The target is a DUF6314 domain-containing protein from Actinomycetes.

Target sequence: MCSVPDAVAYLVGRWSIDRTVIDELSGARGSFIGTAEFRRVGDELLEEESGEFEWGGVTNPASRSHRLVPRADGTADVLFADGRPFHDLDLRTGRWSTRHPCAADFYDGEFTVVSPDEWHLRWRVSGPAKTQLLTSVYRRIPPAGRPPIPAP

Starting minibinder: MDEEIEEEAIEVVSKVFKRLKGINFSSRDDPKKFRKLLKPYLEEFKEKHSEEEFEEFVKILKRAISMMWPDHSDDIDEFFKEIKEEVLKR

Computed backbone of the complex, before any changes:
Amino acid sequence: MCSVPDAVAYLVGRWSIDRTVIDELSGARGSFIGTAEFRRVGDELLEEESGEFEWGGVTNPASRSHRLVPRADGTADVLFADGRPFHDLDLRTGRWSTRHPCAADFYDGEFTVVSPDEWHLRWRVSGPAKTQLLTSVYRRIPPAGRPPIPAP
Amino acid sequence: MDEEIEEEAIEVVSKVFKRLKGINFSSRDDPKKFRKLLKPYLEEFKEKHSEEEFEEFVKILKRAISMMWPDHSDDIDEFFKEIKEEVLKR
């Protein structure tokens, strides 16, 4: 477990994503392989995920985005792209639990910071017509083509 | 309910997504485009099947989309509520 004093500073950059989705009502399983990019836009961080989702033997492209609005204490508010609130984010202890209520459903999220270059996210979605478990592993993709600057 | 309804849902999702090259539910335009492409398939299914089968088809489609965009449940629920009501009005 890795302490993160500033969530936005930790997340900025590119990450690979490996996600498994289990629909617990039907037993169906899907998988997503892709990338996330967190880039600075004004005072905020824009997250864009894109990749391929496999379900039922068929693969389809999928993407999504969020906005992250930093707070002075190193936490952030996570919003949908249109500015509606999604959840809060506090990685200062390296682990965060949050809930997003959504009409008749609840999203219960658990964040775990494993290292400077790896974090995990689990969402449990529960509601009258769905119960799903989403497990995601995010691994940092180093910036391309720039050699490290030597130590002083 | 039925494996055949699920197979048709998989096929419809694939056909729609081939035309879209993917979708970002967070954008303003992509959900509108997805709705326009999806609606004729819902109408065709409704004409050929019982109301109970149509409800199951919509439920399976919503489940599939929720698996693809796992944190957009409000947007997805609203999208399917609206399109279902439009199709049922016909």

All structures here are computer models, and every effect on binding is predicted from them rather than measured.

The first variant makes the mutation V13A in binder helix 1, where the valine rests against target W55. The predicted effect is negative, so the starting sequence remains the working design. Alanine holds no steady target contact, probably because it is too short to reach the tryptophan ring.

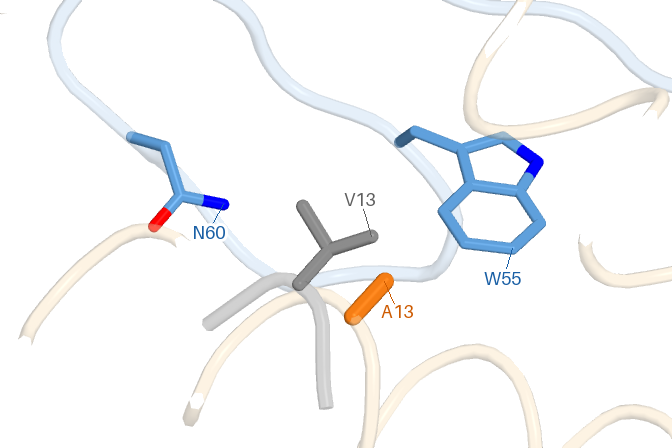
V13A near target W55 and N60, with the old side chain gray, the new one orange and target residues blue. Here and below, any dashes link polar atoms that lie close in one sampled model; a bond that most other predictions lack is treated as absent in the text.

Next come E6D, F17M and R63H together. In helix 1, E6 grazes target W55 and F17 lies against target N60; in helix 3, R63 contacts target S26 and forms a salt bridge with target D23. The combination is predicted to be harmful. M17 keeps its contact, but D6 has no steady partner and H63 only brushes target D23 and Q132. The lost charge pairing may contribute.

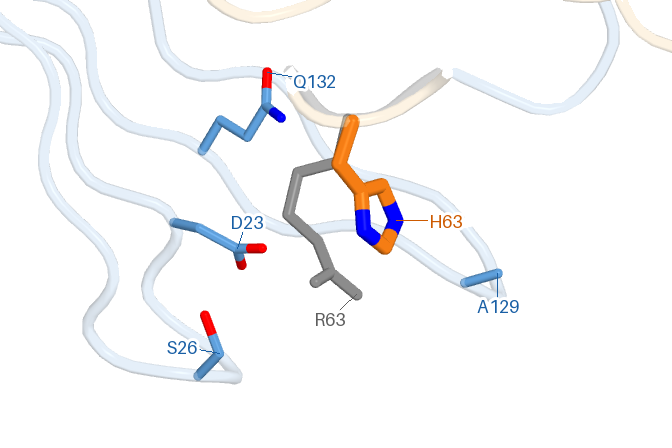
R63H with target D23, S26, A129 and Q132.

S14G removes a helix 1 side chain that lightly touches target V58 and N60. It is predicted to be harmless but brings no gain, and is not kept. Glycine still skims N60. Although some contacts elsewhere disappear, the serine seems dispensable in this design.

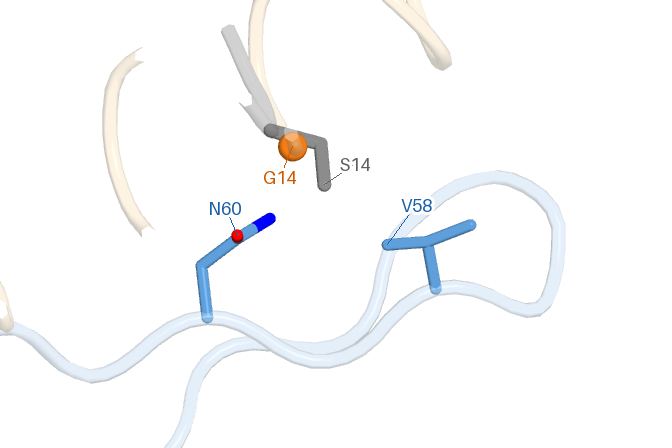
S14G beside target V58 and N60.

V13T and M67Y change the valine against target W55 and a helix 3 methionine against target V21, F53 and W55. Their predicted effect is negative. Y67 reaches more of the target and hydrogen-bonds to its D23, but binder R63 stops packing there, and T13 makes only glancing contact. Those losses may outweigh the tyrosine's gains.

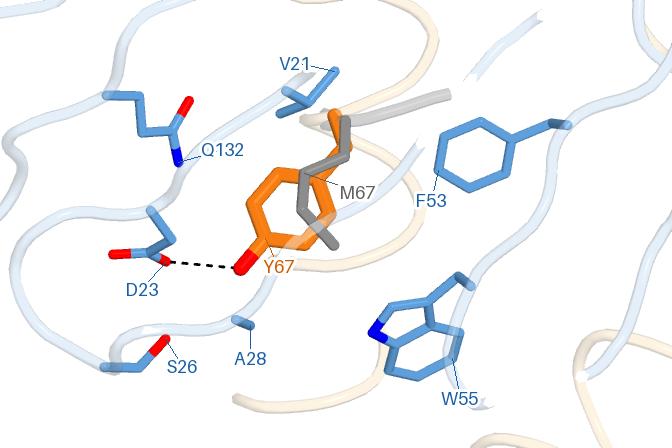
M67Y among target V21, D23, A28, F53, W55 and Q132.

I23L alters the loop after helix 1, at a residue with a backbone hydrogen bond to target S63. The predicted effect is strongly positive, and this becomes the working design. L23 pairs backbone to backbone with target P61 and S63, and binder S26 settles against target R64. Leucine, which branches farther from the main chain, may let the loop align better.

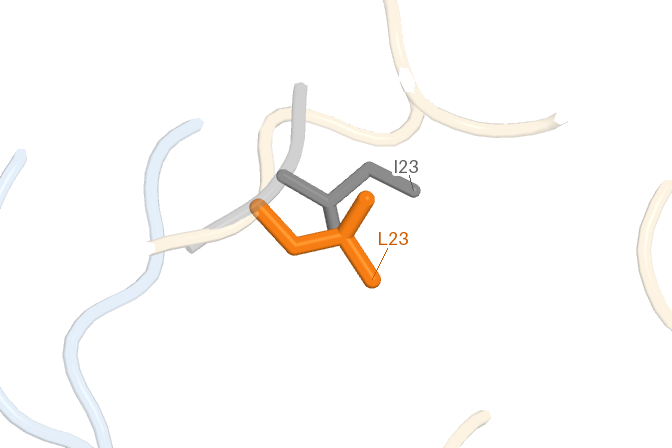
I23L, with no target residue close enough to be drawn.

Another variant combines I60A, A64R and P70V. I60 and A64, in helix 3, touch target W55, while P70 in the following loop contacts target L134 and has a backbone hydrogen bond to target Y107. This is predicted to be very harmful. The arginine gains hydrogen bonds and V70 packs against target Y107, V125 and L134, yet binder positions 10, 13 and 60 all lose W55. Disruption of that hydrophobic cluster is a likely cause.

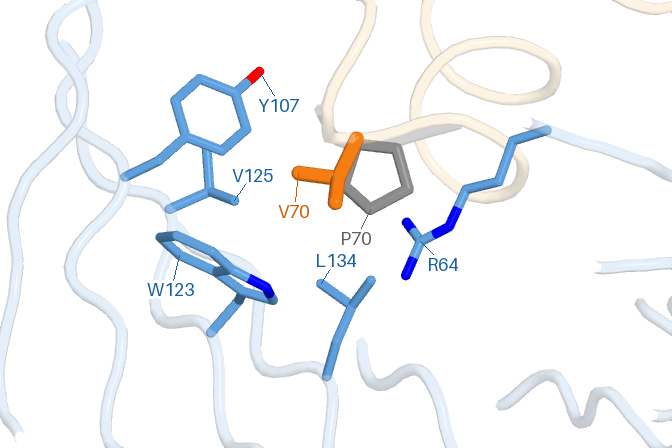
P70V with target R64, Y107, W123, V125 and L134.

F17L, D71L and D74N follow. F17 touches target N60, and D74 in helix 4 touches target C102. Loop residue D71 lies against target F86, with a salt bridge to target R64 and a hydrogen bond to target H66. The predicted effect is strongly negative. L17 and N74 retain their neighbors, while L71 packs against target F86 and Y107 without the polar bonds, which plausibly accounts for part of the decline.

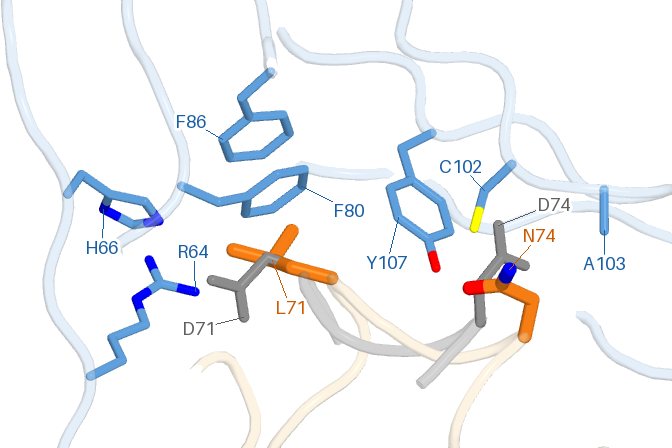
D71L and D74N near target R64, H66, F86, C102 and Y107.

V13F, F25I and M68L change the valine on target W55, a loop residue grazing target S63, and a helix 3 methionine on target F53. The set is predicted to be helpful and joins the working design. F13 spans target F53, W55 and N60; I25 pairs with the backbone of target S63 and touches target R64; L68 meets target F32, F53 and A62. Fuller packing and better loop pairing could both contribute.

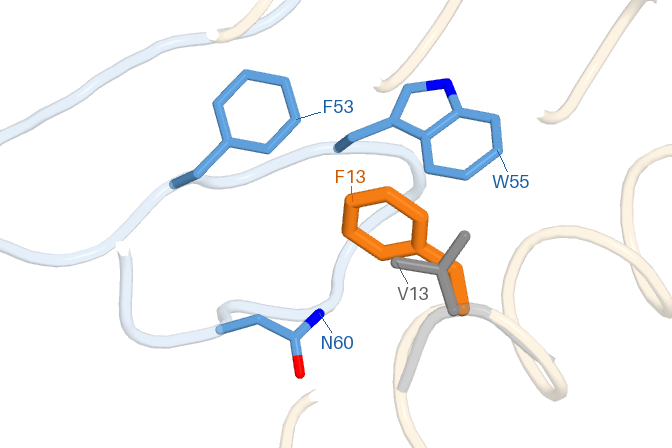
V13F with target F53, W55 and N60.

A9Y replaces a helix 1 alanine that only just reaches target W55. It is predicted to be very harmful. The binder can no longer be placed reliably, so its contacts cannot be read; there may be too little room for tyrosine.

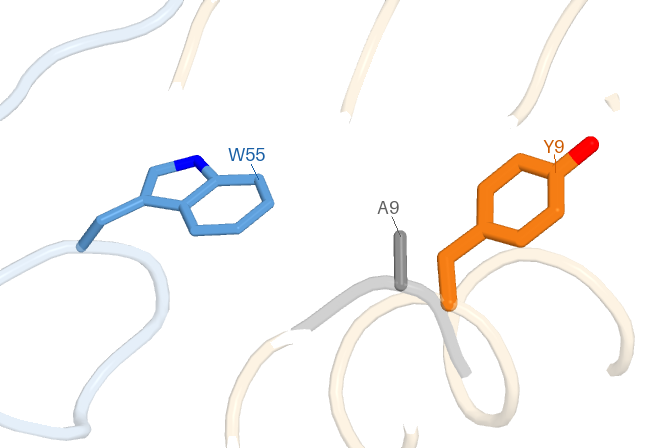
A9Y near target W55, overlaid on the earlier design's pose.

A9L, G22K and S26D are tried together. A9 skims target W55, loop residue G22 skims target P61, and binder S26 contacts target R64 and S65, hydrogen-bonding to the latter's backbone. The predicted effect is sharply negative, and the binding orientation becomes uncertain. Crowding or a distorted loop is possible, but no single mutation can be blamed.

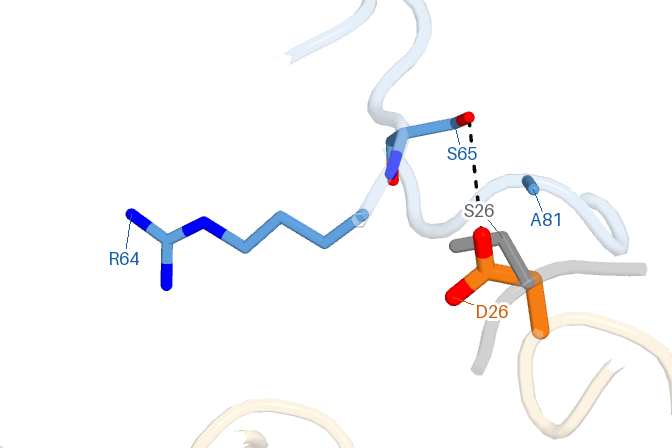
Binder S26D with target R64, S65 and A81.

The next variant carries K18D, N24Y and W69P. K18 in helix 1 hydrogen-bonds to target N60. In the loops, N24 touches target S63, and W69 bonds to that residue's backbone while lying against target A62 and R64. Together they are predicted to be very harmful. No dependable complex emerges, so contacts cannot explain the result.

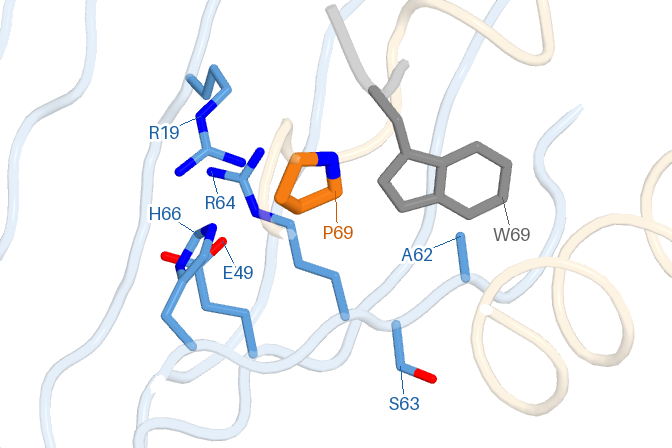
W69P overlaid on the earlier design's pose, near target A62, S63 and R64.

A64K puts a long, charged side chain where the helix 3 alanine meets target W55. Its predicted effect is strongly negative. Lysine still touches W55, and binder R63 regains its salt bridge, but binder I10 loses target G56 and K18 loses its bond to target N60. The added bulk may nudge helix 1 out of position.

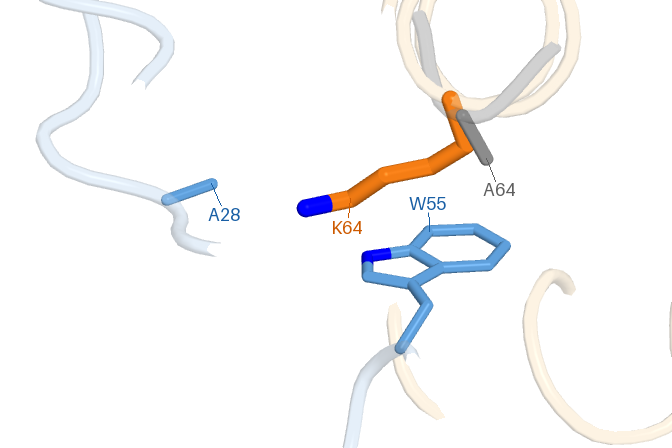
A64K beside target A28 and W55.

A9G and S14P both fall in helix 1, where A9 brushes target W55 and S14 now hydrogen-bonds to target N60. The pair is predicted to be very harmful, leaving no trustworthy placement. Glycine and proline both tend to destabilize helices, which may be the reason.

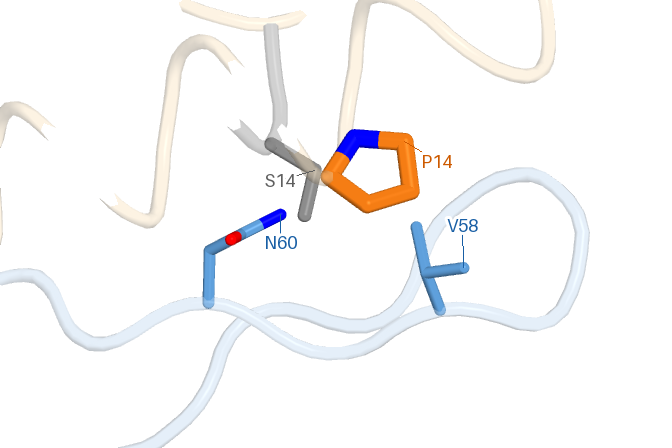
S14P near target V58 and N60, superimposed on the earlier design's pose.

F13A and I25V shorten the binder residue covering target F53, W55 and N60 and the one running along target S63 and R64. Here too the predicted effect is strongly negative. The modelled complex is too uncertain to interpret, although lost aromatic packing would agree with V13A.

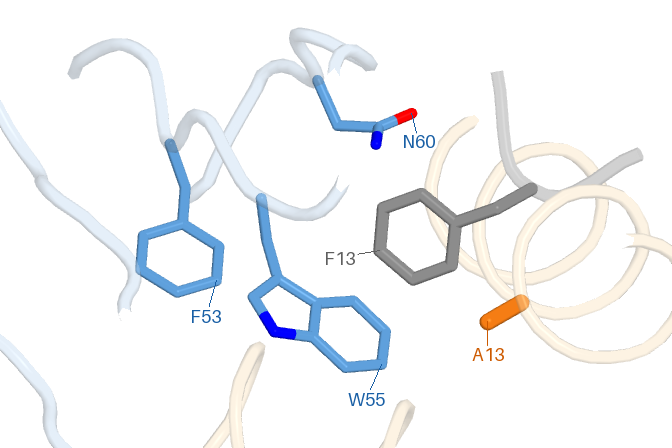
F13A with target F53, W55 and N60.

F17Y, L23F and L68V change residues that contact, respectively, target N60, the backbone of target P61 and S63, and target F32, F53 and A62. This variant is predicted to be very harmful. Y17 keeps its partner, but F23 loses the bond to P61, V68 reaches only F53, and binder F13 loses F53. Looser loop pairing and thinner packing may share the blame.

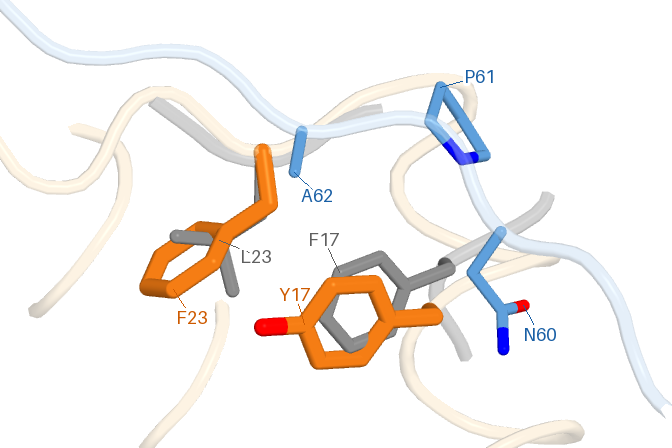
L23F and F17Y near target N60, P61 and A62.

A64G and W69F trim the alanine against target W55 and the loop tryptophan that touches target A62 and R64 and bonds to the backbone of target S63. The predicted effect is positive, and both are kept. G64 only grazes target F53 and W55, while F69 preserves the packing without the hydrogen bond. Smaller residues may ease the fit, but the contacts do not clearly explain the gain.

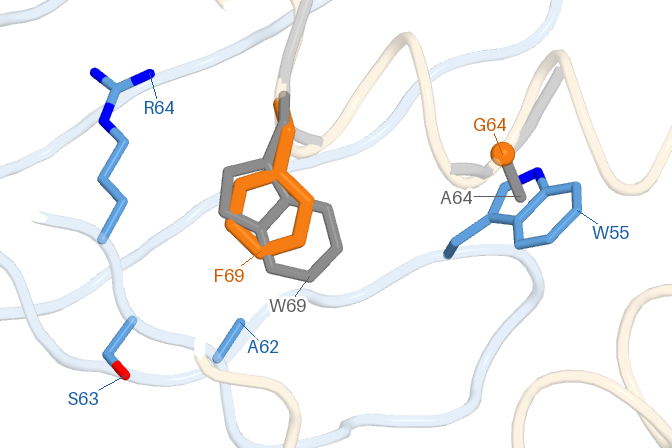
W69F and A64G with target W55, A62, S63 and R64.

The best design carries V13F, I23L, F25I, A64G, M68L and W69F, and its predicted improvement over the start is large.

Final sequence: MDEEIEEEAIEVFSKVFKRLKGLNISSRDDPKKFRKLLKPYLEEFKEKHSEEEFEEFVKILKRGISMLFPDHSDDIDEFFKEIKEEVLKR

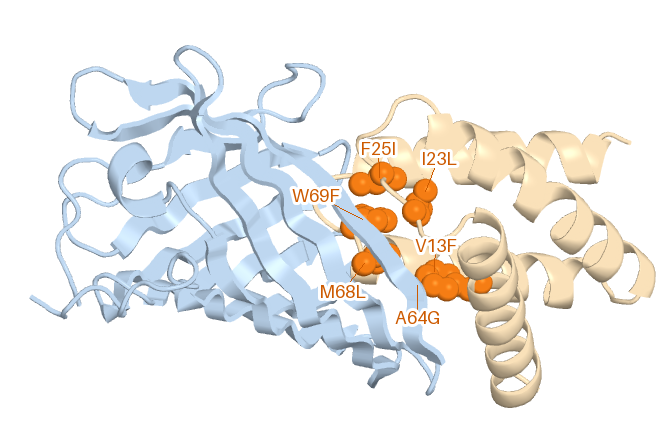
The whole final complex, with the target pale blue, the binder pale orange and side chains that differ from the start as orange spheres.

The predictions favor a binder that surrounds target F53 and W55 with hydrophobic side chains: an aromatic ring at position 13, supported by I10, I60, M67 and L68. Beside this cluster they favor small residues, with alanine at 9 and glycine or alanine at 64. Along target P61 to S65, the preferred binder loop pairs backbone to backbone through L23 and I25, with F69 packing nearby. Of the retained mutations, only I23L is shown to help on its own.

The favored design also keeps its polar partnerships: binder S14 with target N60, R63 near target D23 and S26, S73 with target Y107, and acidic D71, D75 and D77 opposite target R64, R84 and K130. Positions 73, 75 and 77 are never varied, so their roles rest on modelled contacts alone.

The predictions argue against shrinking binder position 13, adding bulk at 9, or placing a long, charged residue at 64. With less certainty, because the mutations come in groups, they also discourage helix breakers in helix 1, valine at 68, and removing the charge at 63 or 71.